# Nanobody replacements at a helical surface of YOR238W

A helix-borne phenylalanine, met by nanobody tyrosines amid many charged side chains, marks this site on YOR238W, an uncharacterized protein of Saccharomyces cerevisiae. All structures and binding effects described here are computed, and only experiments could confirm them.

Target sequence: MDEKVELILVPCHSIWKSSSHPSDNSVNLGQLPEYWHLAPFQYEGNDHLAFIKHGLTAIKLLLQRFDTATVIFSGSQTKKEAGAISEAQSYYFLFEKLIRYVMSNDNIDVPNFDNELRLLLKEVKNLLSSQNVNVDELFYGGSITTEEFSLDSFDNLIYSIYRFEEVNKKFPQKITIIGFAFKMPRFISCHAKAIDYPQSNITYIGIDPKPANYNQTQLSKYYDDLVQMEDKNALSLFSSDWYATKDRLLTKKRSRNPFNRTAPYAQNIFCKENGKRIEGIEDDEEYFETKIKCKMPWSSPRQ

Starting nanobody: QLQLVESGGGLVQAGGSLRLSCTASGSDYAMGWFRQGPGKEREFVAYISWSGGSTYYADSVKGRFTISRDNAKNTLYLQMNSLKSEDTAVYYCAAGEPYEDVDYDHWGKGTRVTVSS

Predicted complex (target, then binder):
């Protein structure tokens, strides 16, 4: 019975360099920062380890809910120096490699993984073994796929909902987002509300970056800066531009599209048939009340 | 539009010091230094948060290089001590929205540092 009802969404944040190999013949499993196209702040947080934690957490949940869930990695071709590969596709390649590595090796103690990631990897290996999982079915059977056109967190949510429908022929009744904990308010309090997705049907699992060798004072400052800049550069902006169609958010969205990608989701009301985005929504509350509220396939029927 | 202008590059003997500067035309950006050596890919050197409260260094320069900023002057600095021939590169200043997970939007033209043996 092929009743996919849950979207497990992983917003992507970088591109894994699949062709990078160290000279010492070790295996590239994404464990070193140089295996990724990182922004400078992502080095400080060891963000690449958080990316792996996000994807492994998604796969763990999928293994527990295999018959009813679909995992979607979401992110576009955002890095000019990486070429025409999306964040989402690079995650898909990495996690397939990592899962096959885990199934092919008794010793899965990856040297540069932190303790939390090592434990998570062991949990995933135990689930794969105890359920006698076919890795080809897991990755090629439609349970894990990509959304490759998102240019911001609003896109991550709305495009992945339409991608889920494209693959499963129905909209998700439940969404679990796995991402950075500091970004939870923008997804739950802004994006989900802006598209009228029922709050009782969406869950956020947050895993933040973790700088190595910071004392408690340095950690406090690091996380305070994350929250402060999240408020300044995202949360407060989305509060006055719900659909990212104006000024600063639109400019940022355009700058993330160096390869001029056009989203193909024909049923998406935020994209025109030619893939062009709707821009310049002047009154977001009026737009929500007239176009969105109680009118989305996922809207509550009684509200 | 944000503009970044590097200065302070030059020729220096191994073991010497240089101080690079980068003047920005605006504020409220996370900033960092990258470098590209002969025949190599561009690599990360150092990062400083928009507030100046957090810094991070590539392992190859840790303990020898110090990044700092003066937000009143919109200027980023890189103090480079105990220079090695391997530090020979074009050094680029970069800036972007703090804690955004895309590449820096703004790059300087670079300043050349040559370390002679």

That phenylalanine, target F41, initially contacts binder Y47 and Y99, while acidic binder residues pair with target lysines and arginines. Every replacement is made in the binder, and each design is compared with the baseline, the best design up to that point.

## S54→R

Binder S54 only grazes target E44, K221, Y222 and D225. Arginine is predicted to leave binding about the same, so the baseline stands. R54 forms salt bridges with target E44 and D225, but binder D28 loses its bridge to target K232, and binder W50 leaves target Q228 and M229. These losses may offset the gain.

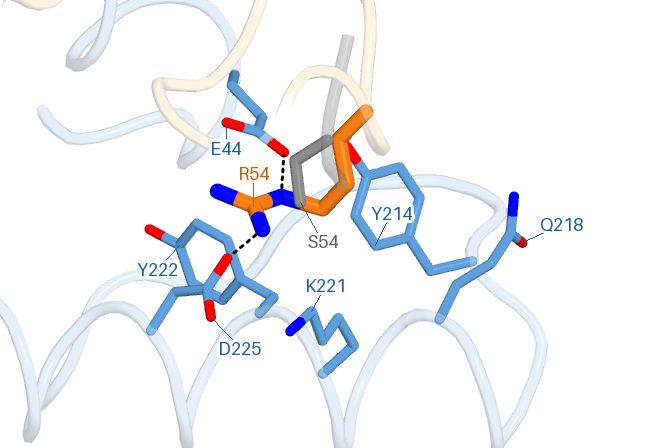
S54→R near target E44, Y222 and D225, with the old side chain gray, the new one orange and target residues blue. Here and below, any dashes link polar atoms that lie close in one sampled model; only those that persist from model to model count as bonds in the text.

## P98→N

Binder P98 rests against target M229. Its replacement is computed to be roughly neutral and is not kept. N98 meets target N233 and binder A30 takes up the M229 contact, but binder D101 loses target H13 and K183, suggesting an even exchange.

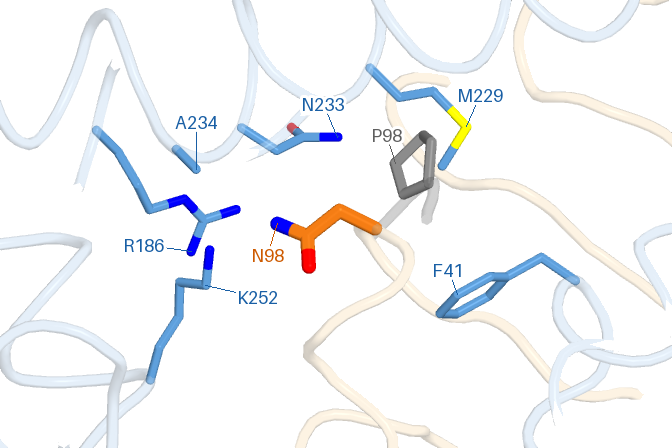
P98→N beside target F41, M229 and N233.

## E100→Q + Y104→M

Binder E100 forms salt bridges with target K252 and R256, and binder Y104 lies against target P40. Predicted binding hardly changes, and the starting design remains the baseline. In a shifted pose, Q100 hydrogen-bonds to the backbone of target M229 and M104 touches target A39 and P40, perhaps compensating for the lost charge pairs.

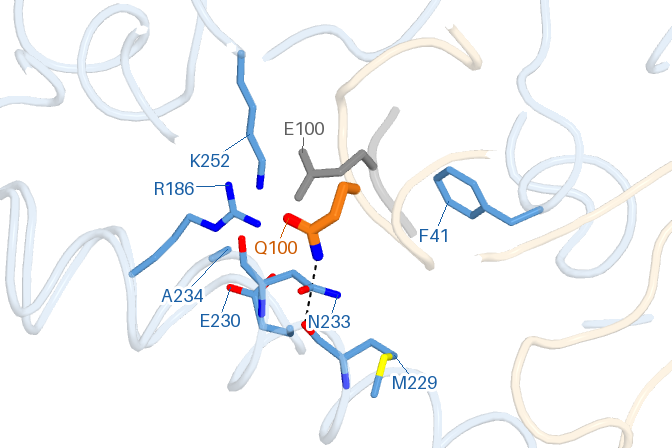
E100→Q near target M229, N233 and K252.

## S54→R + E100→S + Y104→M

Binder S54 sits loosely by target E44 and D225, binder E100 pairs with target K252 and R256, and binder Y104 contacts target P40. This combination is predicted to improve binding and becomes the baseline.

R54 bridges target E44 and D225 and lies against Y222, a setting suited to a long, positive side chain. S100 touches target N233, M104 merely brushes target S255, and binder Y99 gains a hydrogen bond to target D47. Since arginine alone makes little difference, the benefit seems to depend on the accompanying replacements.

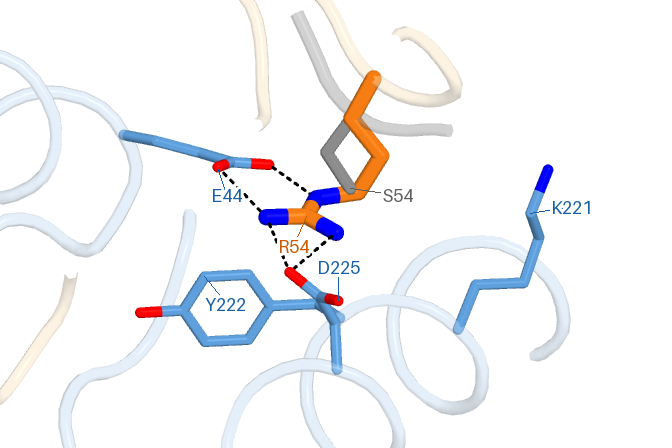
S54→R among target E44, K221, Y222 and D225.

## D28→V + Y56→H + V102→Q

Binder D28 pairs with target K232, binder Y56 contacts target Y43 and E44, and binder V102 contacts target K252 and R256. The computed effect on binding is negligible, and none is retained. H56 keeps the tyrosine's partners, while V28 makes no lasting contact. Q102 hydrogen-bonds to target N156 and the backbone of target C12, which may balance the lost salt bridge.

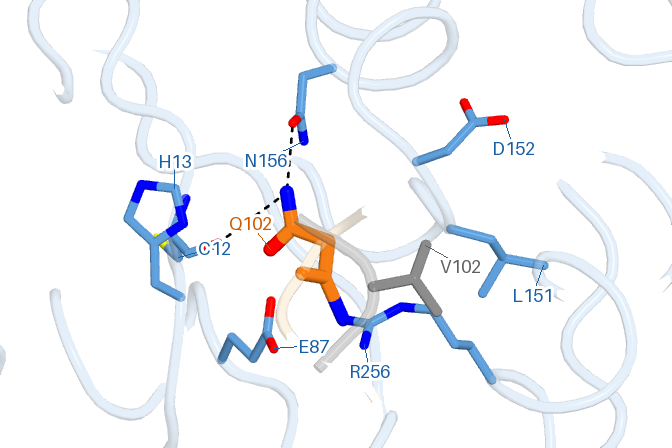
V102→Q near target C12, N156 and R256, with the old binder superposed on the new pose.

## G96→S + V102→T + M104→Y + H106→V

Binder G96 and H106 have no persistent target partners, whereas V102 touches target K252 and R256 and M104 skims target S255. Together the replacements are computed to be slightly favorable, and all enter the baseline.

S96 now reaches target F41, Y104 settles against target S255, and T102 preserves the valine's contacts. V106 makes no steady contact, and binder Y47 gains a hydrogen bond to target E44. Closer packing may explain the small gain, though no single replacement can be credited.

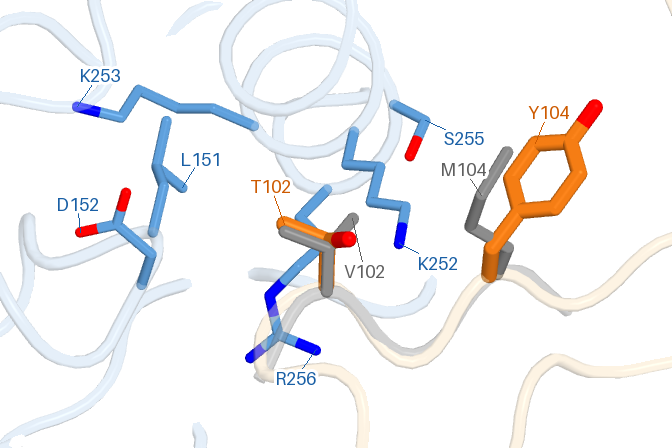
V102→T + M104→Y beside target K252, S255 and R256.

## S96→A + Y104→L + V106→H

Binder S96 contacts target F41, binder Y104 contacts target S255, and V106 has no stable partner. Binding is predicted to stay level, leaving the baseline in place. A96 still meets target F41, and L104 touches target K79, S255 and R256. Binder Y47 loses its hydrogen bond to target E44, possibly cancelling the added packing.

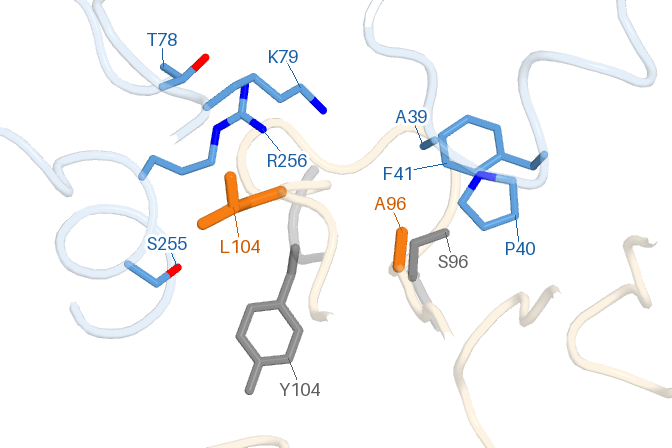
Y104→L + S96→A with target F41, K79, S255 and R256.

## Y47→V + T102→Q

Binder Y47 covers target P40 and F41 and hydrogen-bonds to E44, while binder T102 adjoins target K252 and R256. This pair is computed to be about neutral and is set aside. The smaller V47 touches target P40 and Y43, and Q102 hydrogen-bonds to target H13 and Q42. These bonds may make up for the missing ring and for reduced packing by binder R54.

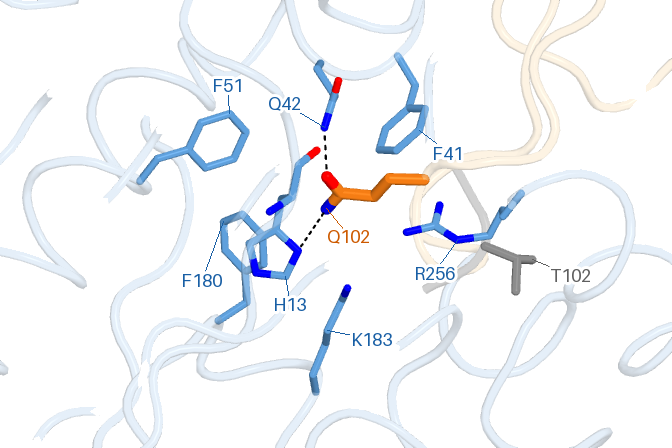
T102→Q near target H13, F41 and Q42, with the old binder overlaid on the new pose.

## Y29→F + R54→S + V106→Y

Of these binder residues only R54 steadily engages the target, at E44, Y222 and D225. The design is predicted to impair binding and is dropped. S54 scarcely reaches target E44, F29 and Y106 find no partners, and binder Y99 loses packing against target D47 and P209. Loss of the arginine's salt bridges is the likeliest cause, although it is not isolated here and serine matches arginine in the starting background.

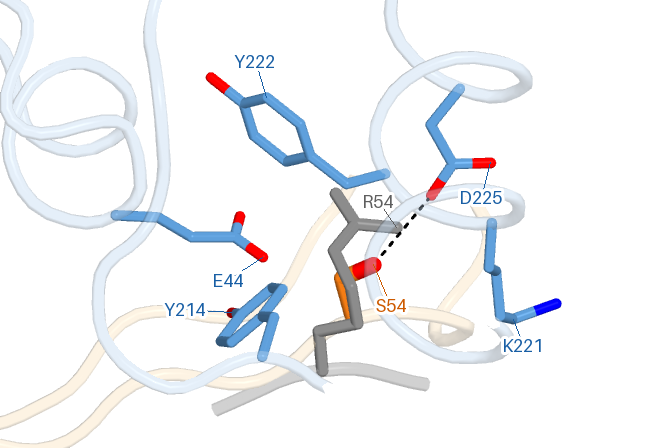
R54→S facing target E44, Y222 and D225.

## G53→E + Y104→M

Binder G53 lies just within reach of target K221, and binder Y104 rests on target S255. The computed effect is favorable, making this the new baseline. E53 lies along target K221 and forms a salt bridge with it, whereas M104 has no lasting contact. The new charge pair plausibly supplies the gain, but neither replacement is tested alone.

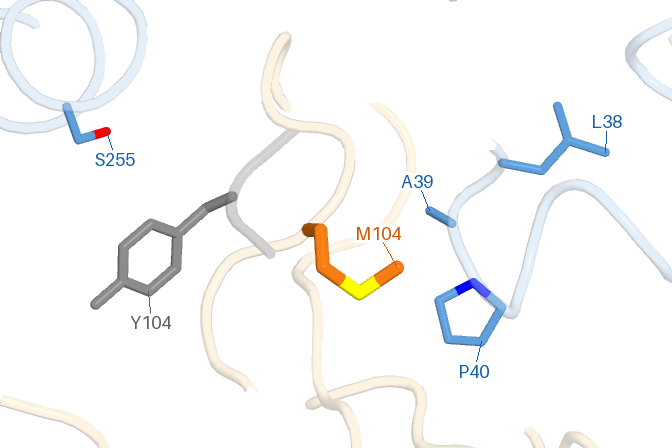
Y104→M with target A39, P40 and S255.

## R54→Y

Binder R54 bridges target E44 and D225 while leaning on Y222. Tyrosine is predicted to impair binding severely, so arginine stays. Y54 contacts target Y214 and Q218 instead, and binder F34 loses target P40 and Y43. This single replacement suggests that, in this background, a neutral ring cannot substitute for a positive charge between the acidic residues.

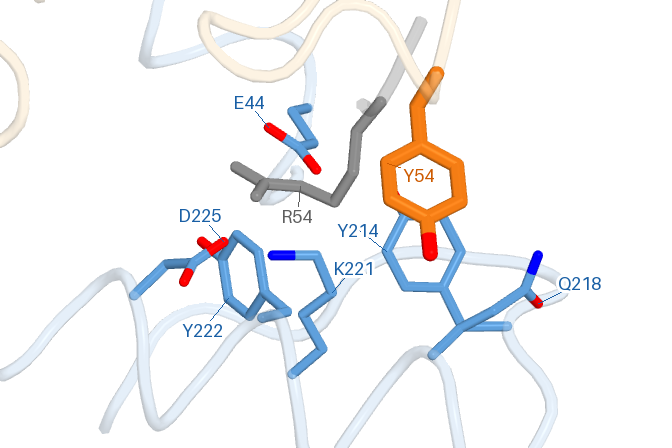
R54→Y among target E44, Y214, Q218 and D225.

## S49→H + E53→G + M104→Y

Binder S49 and M104 lack steady contacts, while E53 pairs with target K221. The result is computed to be slightly unfavorable, and the baseline holds. H49 hydrogen-bonds to target D225 and Y104 returns to target S255. However, the K221 salt bridge disappears and binder R54 loses its packing against target E44, Y222 and D225, which probably outweighs those gains.

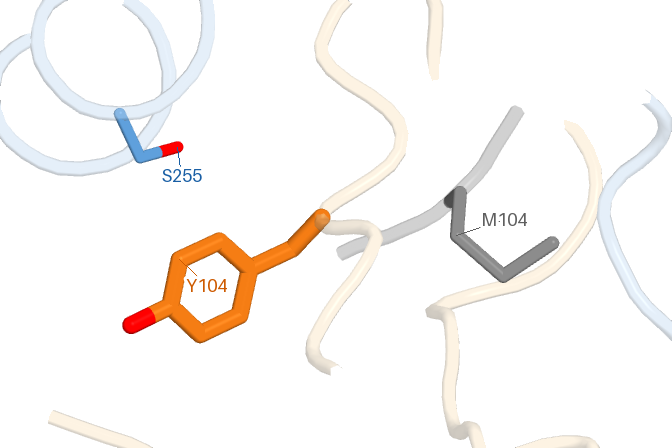
M104→Y beside target S255, with the old binder placed on the new pose.

## A30→S + E53→D + S96→A

Binder A30 and S96 lightly touch target F41, and binder E53 bridges to target K221. No appreciable change in binding is predicted, and the replacements are not adopted. S30 remains marginal, while A96 sits against target F41. D53 keeps the salt bridge despite approaching the like-charged target D225, suggesting that either acid can serve.

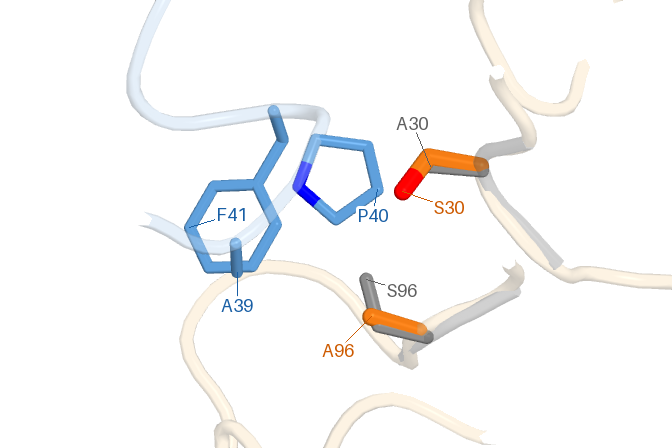
S96→A + A30→S near target A39, P40 and F41.

## S96→A

Binder S96 makes glancing contact with target A39, P40 and F41. Alanine alone leaves computed binding essentially unchanged, so serine remains. Binder A96 and A30 both settle against target F41, apparently adding too little to matter.

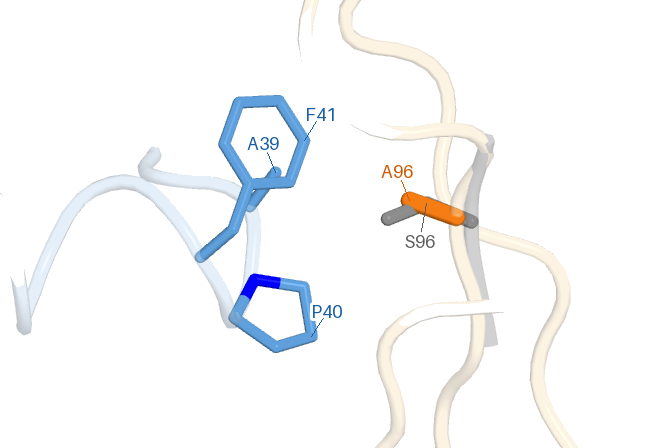
S96→A beside target A39, P40 and F41.

## The resulting design

The best design comes from the G53→E + Y104→M step and differs from the start by G53→E + S54→R + G96→S + E100→S + V102→T + Y104→M + H106→V. Together these are predicted to improve binding greatly, with moderate confidence in the modelled interface.

Final nanobody: QLQLVESGGGLVQAGGSLRLSCTASGSDYAMGWFRQGPGKEREFVAYISWSGERTYYADSVKGRFTISRDNAKNTLYLQMNSLKSEDTAVYYCAASEPYSDTDMDVWGKGTRVTVSS

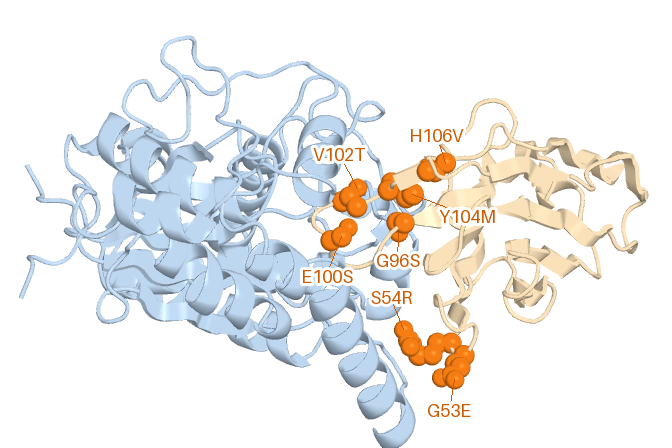
The final complex, with the target pale blue, the binder pale orange and side chains that differ from the start as orange spheres.

## What the target favors

The predictions favor an aromatic core surrounded by matched charges. Binder F34, F44, Y47 and Y56 cover the target helix around P40 and Y43, although designs with V47 or H56 fare similarly. Binder Y99 lies against target F41, F182 and L226. Acidic binder E97, D101 and D103, never replaced here, pair with target R248 and K252, K183 and R186, and K79, respectively.

The clearest predicted preference is for arginine at binder position 54, between target E44 and D225, with its benefit appearing in designs that also carry S100. An acid at binder position 53, facing target K221, also appears favorable. Small side chains suit binder position 96, while positions 102, 104 and 106 tolerate variety. The predictions argue against removing the charges at 53 and 54 once they are established, above all by exchanging R54 for tyrosine.